# Reading a Binding Site One Side Chain at a Time

## The target and its site

Our target today is a DUF3024 domain-containing protein from Vibrio, and the sequence shown may be just one domain of it. The binder is a 69-residue minibinder whose contacts come mostly from two helices. Both the structures and the binding outcomes here come from a computer model; nothing has been measured at the bench.

Target sequence: MGLVSLLQRQVESRAESICKVRNQNTPAELGKARYEVIDNGVIFIKQHFLLDSAHCDYMDYIAKLSWCANTQRWQLFIPHETQIDTWIPYPFLPHSTDLTALIREIDKDPKQMFWSD

Starting binder, our first reference: NKEELLEAIAEEFSPAFPEMLAVEAREAAAASRRGRRFGRRALRHRARRRRRRFFRLFMQLLEEVLESQ

Computed backbone of the complex, before any changes:
């Protein structure tokens, strides 16, 4: 197993843990946390249930967390406010060699940029 | 310097409101074409969430600049 595969397993495990804990602590009508796997990271997603808790009305992309081999750092992105399908660096902690620091930033959401409505 | 950073933030965010309305119009059109069950409630919720997030980002960036010494 190569270094990149190990890094991918780590970020997937951390994403799973964040989403599971958030969903356990939050009623579905306030939204559910999910994630998607990408080649070198994960994308966090929030599902919105506006009619009832059985039917997802829409989903939002929340954050992208990806490994950059060129810089040997994890990078954290948020969606551009107006450009569809565009990611911009999360300005308050845009990258780190420490995956835990970025995961904590996403989980704690101290700037209310990820999970807050 | 601080003033230059504040001006850059203002210039970045100044055109965003009309662009957000255009994005919402495109999302509404796309949703109608797909025949989805979600209606005006979903579109309003998404629009409000986007605007609140935009405002929070703007205010947080201003606070970072104003608190820096």
């Amino acid at each position: 197993m190569g270094l990149v595969s190990l890094l991918q397993r780590q970020v997937e495990s951390r994403a799973e843990s964040i989403c599971k804990v958030r969903n356990q602590n939050t009623p579905a009508e306030l939204g559910k946390a999910r994630y998607e796997v990408i080649d070198n990271g994960v994308i966090f997603i929030k599902q919105h249930f506006l009619l009832d808790s059985a039917h997802c009305d829409y989903m939002d992309y929340i954050a992208k967390l990806s490994w950059c081999a060129n810089t040997q750092r994890w990078q954290l992105f948020i969606p551009h406010e107006t450009q569809i399908d565009t990611w911009i660096p999360y300005p308050f902690l845009p990258h780190s060699t420490d995956l835990t620091a970025l995961i904590r930033e996403i989980d704690k959401d101290p700037k209310q940029m990820f999970w807050s409505d | 310097n601080k003033e230059e950073l504040l001006e850059a933030i203002a210039e970045e965010f100044s055109p965003a409101f009309p662009e957000m309305l255009a994005v919402e119009a495109r999302e509404a059109a796309a949703a109608s074409r797909r025949g989805r069950r979600f209606g005006r409630r979903a579109l309003r919720h998404r629009a409000r969430r986007r605007r609140r997030r935009f405002f929070r980002l703007f205010m947080q960036l201003l606070e970072e600049v104003l608190e820096s010494q």

The target's site combines strands, including Lys46, His48 and Asp57 to Asp60, with loops around Leu50, Thr82, Phe92 and Lys111 to Asp117. It offers greasy surfaces, such as Leu50, Pro91, Phe92 and Met113, beside the acids Asp57, Asp60, Glu81 and Asp117.

The binder answers with an arginine-rich helix 2. Its Arg49 and Arg53 pair with target acids, while its Leu57 and Leu61 cover Phe92. Helix 1 touches the edge of the site at Thr82. Each variant changes one or two binder residues, and we compare it with the reference of the moment. Try guessing each outcome as the substitution comes up.

## Around target Tyr58

We begin with arginine 37 to glutamine in the loop and histidine 45 to leucine in helix 2. Together they are predicted to be very harmful, so the reference stays. In the reference, His45 packs against the target's His48, Leu50 and Tyr58 and hydrogen-bonds to Tyr58; Arg37 only grazes Leu51. The variant yields no placement the model trusts. Leucine cannot replace that hydrogen bond, which may be part of the problem, though the pair is not separated.

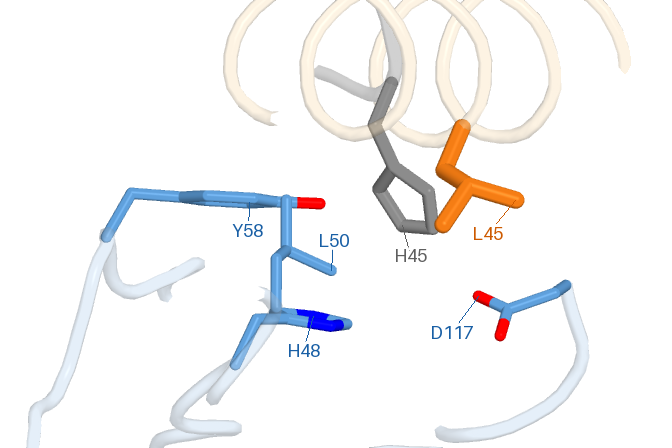
Histidine 45 to leucine, with target residues His48, Leu50, Tyr58 and Asp117; the old side chain is gray, the new one orange and the target blue. Throughout, dashed lines are the polar contacts of just the one model drawn; the description keeps to bonds found in a majority of the models.

Next come phenylalanine 38 to lysine in the loop and arginine 46 to phenylalanine in helix 2. Predicted affinity falls sharply, and the reference is unchanged. Phe38 had only a light contact with Asp57. Arg46 packs on Tyr58, and its backbone hydrogen-bonds to that same tyrosine. Phenylalanine at 46 gives up a positive charge, but without a dependable pose we can't say which substitution does the damage.

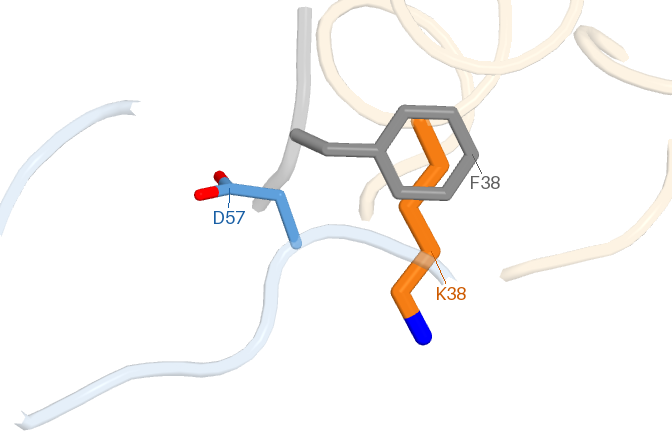
Phenylalanine 38 to lysine, laid onto the earlier design's pose, with target residue Asp57.

## From Phe92 across to Leu51

Now valine 23 to leucine in helix 1, with glutamine 60 to asparagine in helix 2. This is a better predicted binder, and it becomes the reference. Asn60 keeps the packing of Gln60 on Phe92 and Lys111, and its side chain adds a hydrogen bond to the backbone of Lys111. Leu23 touches Thr82 and Ile84 only lightly, where valine packed on Thr82. Elsewhere, Arg53 loses a hydrogen bond to the backbone of Met113. The new polar contact may contribute, but the two substitutions arrive together.

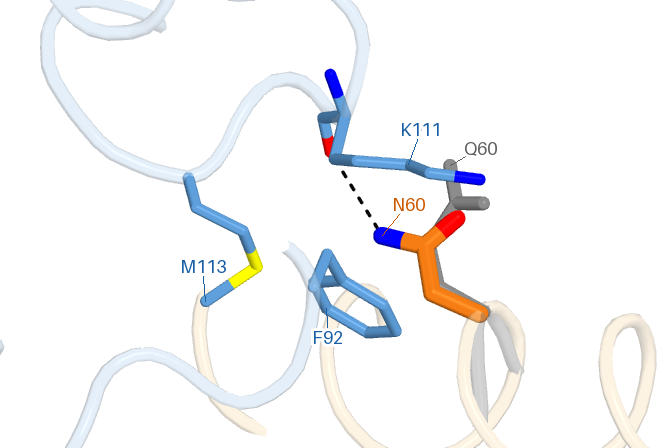
Glutamine 60 to asparagine, with target residues Phe92, Lys111 and Met113.

Phenylalanine 38 to arginine, tested alone, is predicted to be harmless: no real change, so the reference stands. Phe38 has no steady contact here, whereas Arg38 packs on Leu51 and forms a salt bridge with Asp57. The charges match well, yet the new contacts seem to add little overall.

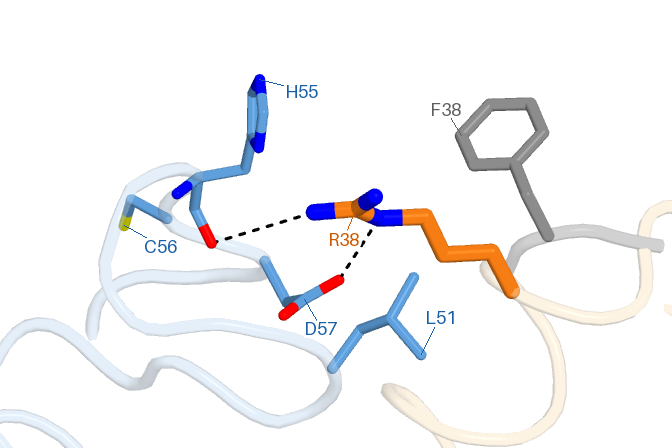
Phenylalanine 38 to arginine, with target residues Leu51, His55, Cys56 and Asp57.

## The acids and the Thr82 edge

Arginine 49 to leucine and arginine 50 to asparagine both sit in helix 2. The pair is predicted to diminish binding severely, and we keep the reference. Arg49 packs on His48 and Asp117, forms salt bridges with Asp60 and Asp117, and hydrogen-bonds to the backbone of Phe114, despite having the like-charged Lys46 nearby. Arg50 merely brushes Glu81. No trustworthy pose emerges for the variant. Leucine has no charge to offer those acids, a likely cost, though asparagine 50 was changed alongside it.

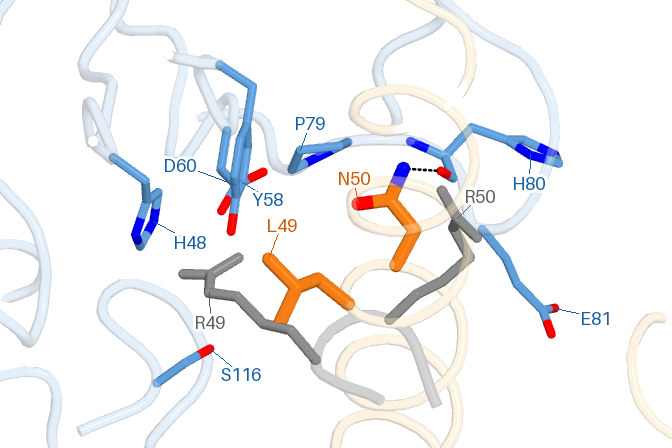
Arginine 49 to leucine and arginine 50 to asparagine, with target residues His48, Tyr58, Asp60, Pro79, His80, Glu81 and Ser116.

On helix 1, methionine 20 to leucine comes alone. It is predicted to be helpful, and the reference now carries it. Both side chains pack on Thr82, so the listed contacts don't explain the gain. Leucine's more compact shape may simply suit this edge better.

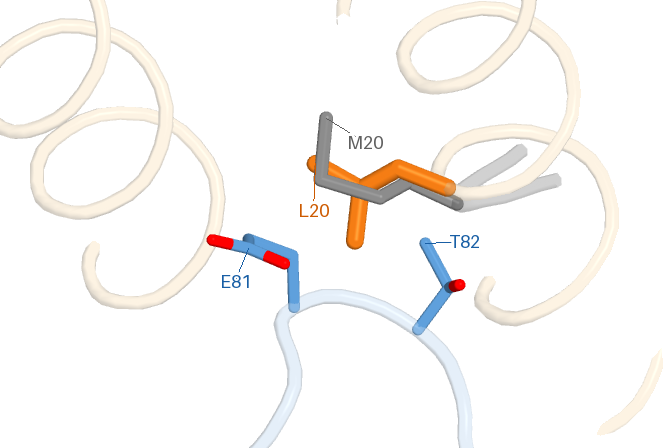
Methionine 20 to leucine, with target residues Glu81 and Thr82.

Glutamate 19 to serine in helix 1 is joined by asparagine 60 to glutamate in helix 2. The result is a much poorer predicted binder, and the reference holds. Glu19 packs on and hydrogen-bonds to Thr82; Ser19 has no steady contact. Glu60 still packs on Phe92 and Lys111, trading its hydrogen bond to the Lys111 backbone for a salt bridge with that lysine. Leu20 and Leu23 also lose their contacts with Thr82 and Ile84, while Leu5 and Leu57 gain packing on Pro91. Serine is probably too short to do glutamate's job, though the two effects remain entangled.

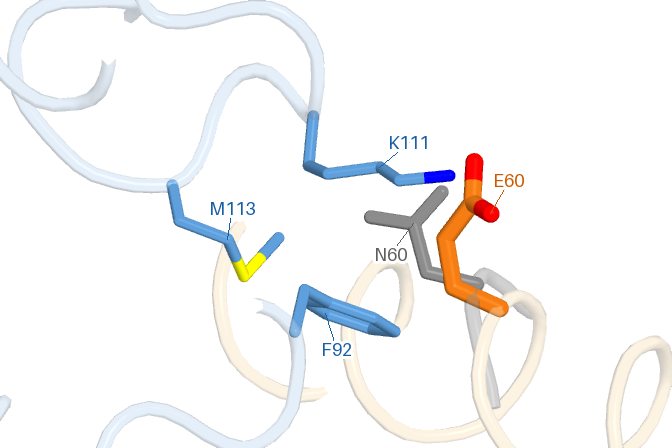
Asparagine 60 to glutamate, with target residues Phe92, Lys111 and Met113.

## Near Pro79 and Met113

Leucine 20 goes back to methionine, and arginine 53 to lysine is added in helix 2. Predicted affinity falls, plainly but not drastically, and the reference stays put. Met20 touches Thr82 less firmly than Leu20 does. Lys53 still packs on Met113 but loses arginine's hydrogen bond to the backbone of Pro79. The earlier test of position 20 alone suggests that the return to methionine accounts for some of the drop; lysine's share is unknown.

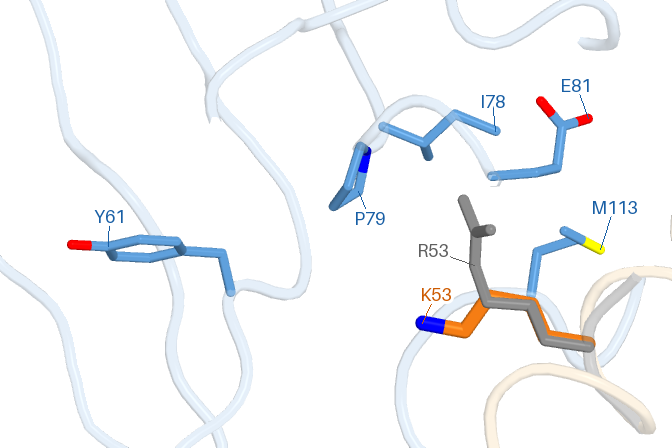
Arginine 53 to lysine, with target residues Tyr61, Ile78, Pro79, Glu81 and Met113.

The same position takes a different residue in arginine 53 to proline, paired with glutamate 64 to aspartate, also in helix 2. This is predicted to be very harmful, and the reference remains. Arg53 was packing on Met113 and bonding to the Pro79 backbone, while Glu64 packed on Phe92. The variant has no reliable pose. Proline inside a helix tends to disrupt it, so that is the natural suspect.

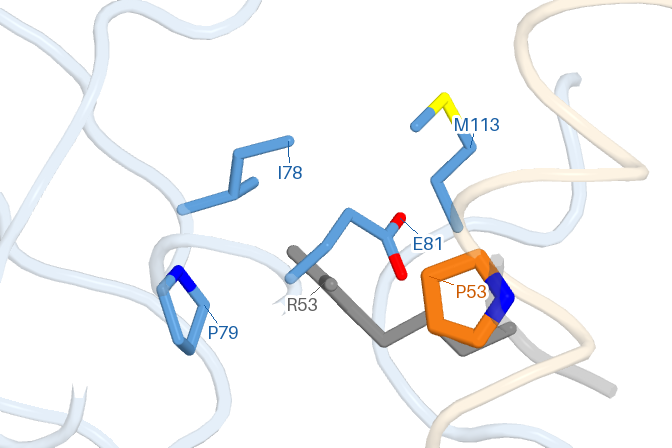
Arginine 53 to proline, with target residues Ile78, Pro79, Glu81 and Met113.

## Between the loop and helix 1

We return to Tyr58 with phenylalanine 38 to histidine and arginine 46 to valine. The variant is a poorer predicted binder, and the reference is kept. Phe38's light touch on Asp57 and Tyr58 disappears with histidine, while Val46 still packs on Tyr58. Further along, Leu23 loses Ile84, Arg53 loses its bond to the Pro79 backbone, and Arg49 swaps the Phe114 backbone for that of Ser116; Leu57 gains packing on Pro91. Valine is smaller and uncharged, which may weaken this region, but the contacts give no clean verdict.

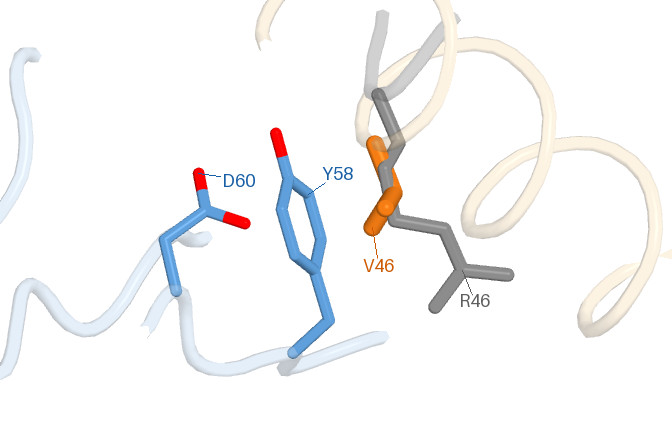
Arginine 46 to valine, with target residues Tyr58 and Asp60.

Alanine 16 to leucine in helix 1 comes with leucine 62 to lysine in helix 2. Together they are predicted to boost binding, and both move into the reference. Ala16 grazes Thr82; Leu16 grazes His80 as well. Position 62 has no steady target contact before or after, and Leu20 loses its firm packing on Thr82. The larger Leu16 may help a little, but the contacts barely account for the gain.

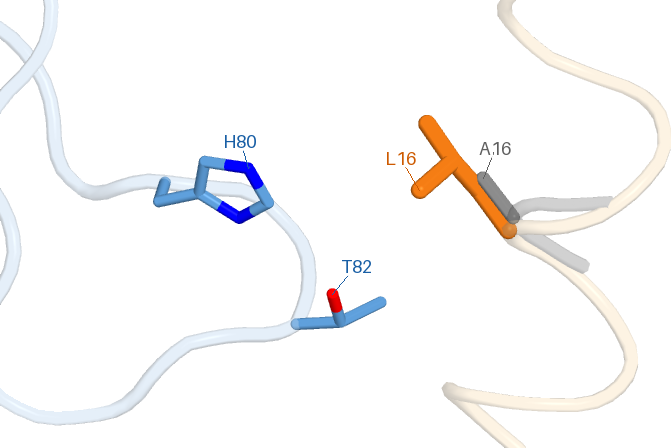
Alanine 16 to leucine, with target residues His80 and Thr82.

Alanine 28 to glutamate, in helix 1, accompanies phenylalanine 38 to arginine. Predicted binding is essentially level, so the reference doesn't move. Position 28 has no steady contact in either form. Phe38 now packs on Tyr58 in the reference, and Arg38 packs on Leu51 instead, while Arg49 gains a bond to the Ser116 backbone. One modest contact seems to replace another.

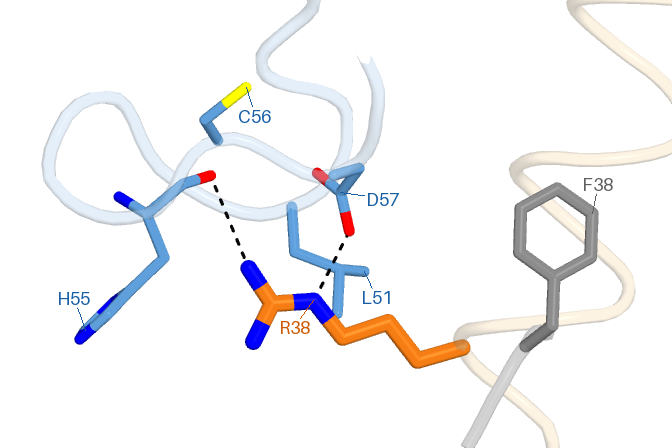
Phenylalanine 38 to arginine, the old binder laid onto the new pose, with target residues Leu51, His55, Cys56 and Asp57.

With phenylalanine 38 to arginine on its own against this reference, the prediction is again neutral, and nothing is carried forward. Packing on Tyr58 gives way to a light contact with Asp57. The loop appears to tolerate either an aromatic or a positive side chain.

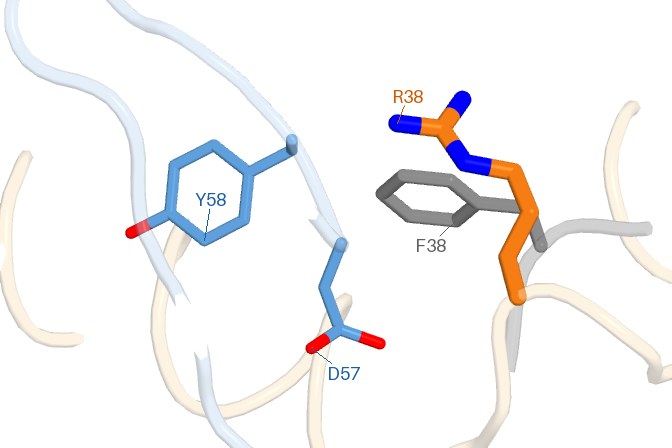
Phenylalanine 38 to arginine, with target residues Asp57 and Tyr58.

## The Phe92 and Lys111 end

Leucine 5 to glutamine in helix 1 and glutamate 64 to aspartate in helix 2 are predicted to be harmless together; the reference stays. Position 5 makes no steady contact either way. Asp64 keeps both the packing on Phe92 and the salt bridge with Lys111, as its matching negative charge would allow.

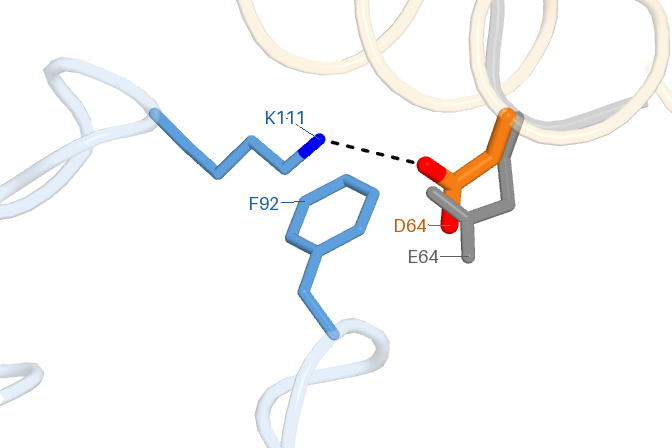
Glutamate 64 to aspartate, with target residues Phe92 and Lys111.

Phenylalanine 17 to glutamate in helix 1 now joins glutamate 64 to aspartate. Predicted affinity drops heavily, and the reference is retained. Position 17 has no steady target contact before or after. Asp64 holds Phe92 but loses the Lys111 salt bridge, Glu19 loses Thr82, and Arg41 loses its packing on Leu50, although Arg53 gains Pro79. Putting a charge where a greasy residue sat may upset the binder's own packing, but that is an inference beyond the contacts.

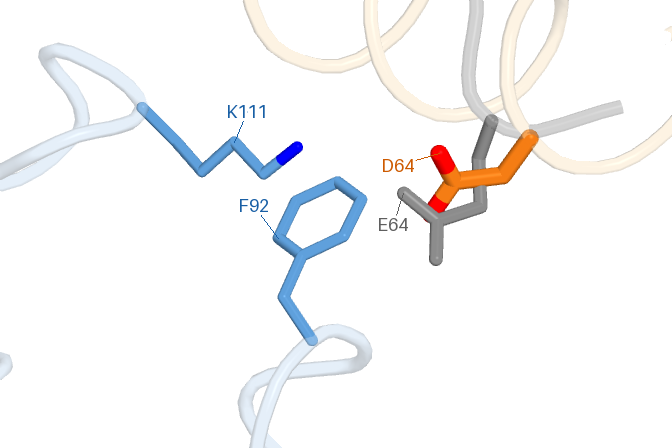
Glutamate 64 to aspartate, with target residues Phe92 and Lys111.

## Across the site, from Asp117 to Lys111

Leucine 20 to arginine is combined with arginine 49 to leucine. The pair is a far poorer predicted binder, leaving the reference in place. Arg20 packs on Thr82, but Leu49 keeps only packing on Asp117, without the salt bridges or the Phe114 backbone bond. The whole pose shifts: Glu19 and Leu23 lose Thr82 and Ile84, while Leu5, Ala42 and Arg46 pick up Pro91, Tyr58 and Asp60. Losing the charge at 49 is a plausible cause, though position 20 changes too.

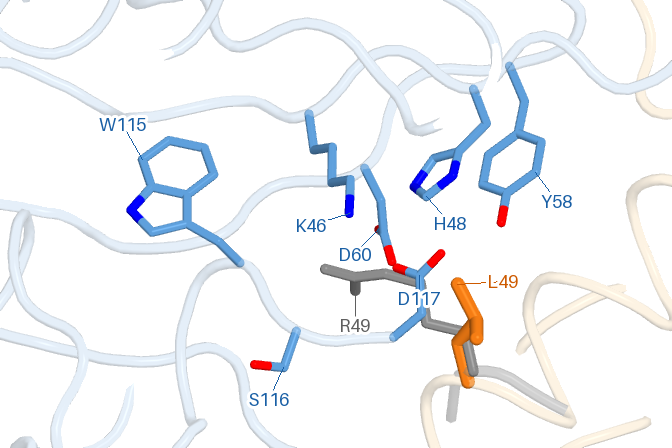
Arginine 49 to leucine, with target residues Lys46, His48, Tyr58, Asp60, Trp115, Ser116 and Asp117.

Phenylalanine 38 to arginine with glutamate 64 to aspartate leaves predicted binding about where it was, and the reference too. Arg38 trades Tyr58 for packing on Leu51 and His55, a bond to the His55 backbone and a salt bridge with Asp57. Asp64 loses its salt bridge with Lys111 but still packs on Phe92. Gains and losses may roughly cancel.

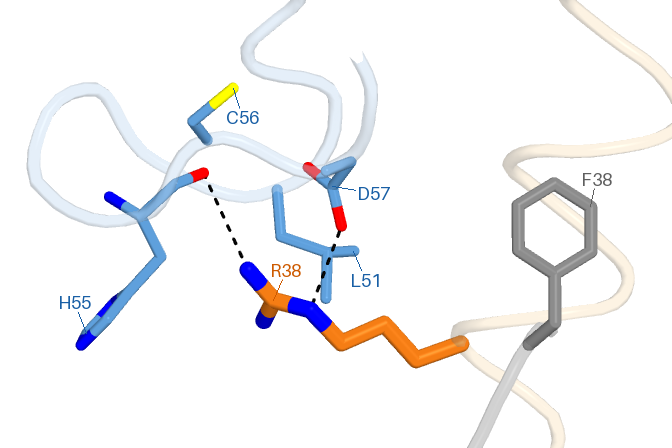
Phenylalanine 38 to arginine, the old binder laid onto the new pose, with target residues Leu51, His55, Cys56 and Asp57.

Glutamate 4 to alanine, in helix 1, plus phenylalanine 38 to arginine is also predicted to be neutral, and the reference persists. Position 4 never steadily meets the target. Arg38 again leaves Tyr58, packs on Leu51 and His55, and pairs with Asp57, a charge match that seems to offer no net advantage over the aromatic.

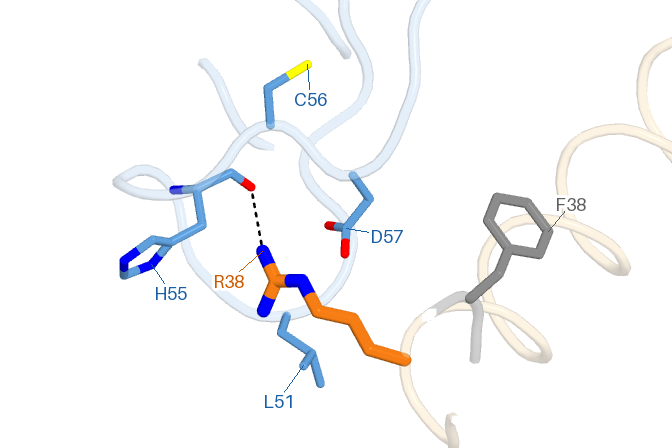
Phenylalanine 38 to arginine, the old binder laid onto the new pose, with target residues Leu51, His55, Cys56 and Asp57.

Leucine 5 to glutamine returns with asparagine 60 to phenylalanine. Predicted affinity neither rises nor falls appreciably, and the reference is kept. Phe60 still packs on Phe92 and Lys111 but gives up the bond to the Lys111 backbone; Arg49 gains one to the Ser116 backbone. Aromatic packing may make up for the lost polar contact.

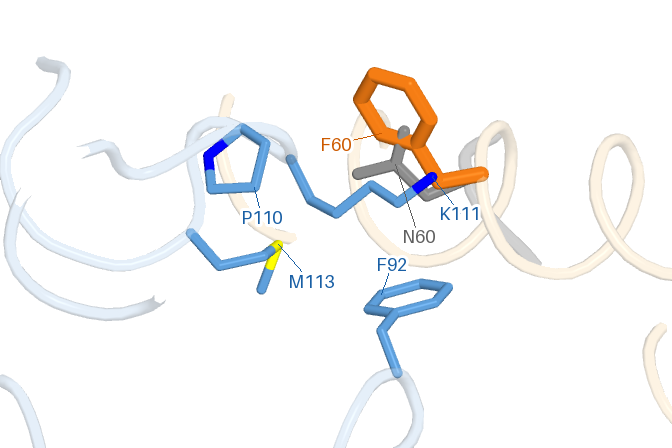
Asparagine 60 to phenylalanine, with target residues Phe92, Pro110, Lys111 and Met113.

The best design is therefore the reference with leucines at 16, 20 and 23, asparagine at 60 and lysine at 62. It is predicted to bind far better than the starting binder.

Final binder: NKEELLEAIAEEFSPLFPELLALEAREAAAASRRGRRFGRRALRHRARRRRRRFFRLFMNLKEEVLESQ

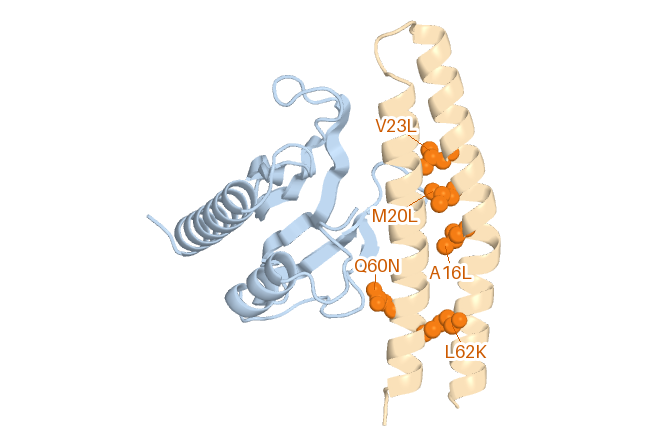
The whole final complex, with the target pale blue, the binder pale orange, and the side chains that differ from the start shown as orange spheres.

## What this target wants from a binder

The predictions favor a positively charged helix 2 that also keeps its greasy contacts. Position 49 wants arginine, facing Asp60 and Asp117: both variants with leucine there fare much worse, though each carries a second substitution. Arginine also looks best at 53, where lysine and proline each come with losses in paired tests. Avoid proline there above all. Histidine at 45 and arginine at 46 are the safer choices beside Tyr58, again with the doubt that paired changes leave.

At the Phe92 and Lys111 end, position 60 accepts asparagine or phenylalanine; glutamate appears only in a failing pair. Position 64 needs a negative charge near Lys111, and aspartate can stand in for glutamate. Leu57 and Leu61 supply greasy cover for Phe92, while Arg41 and Arg56 reach backbone on the target, but none of these four was varied.

On helix 1, leucine beats methionine at 20, the clearest single-residue lesson here. Keep glutamate at 19 for Thr82, and keep phenylalanine at 17 even though it makes no steady target contact. Position 38 takes phenylalanine or arginine equally well, so a new salt bridge at the rim is not a reliable route to stronger predicted binding.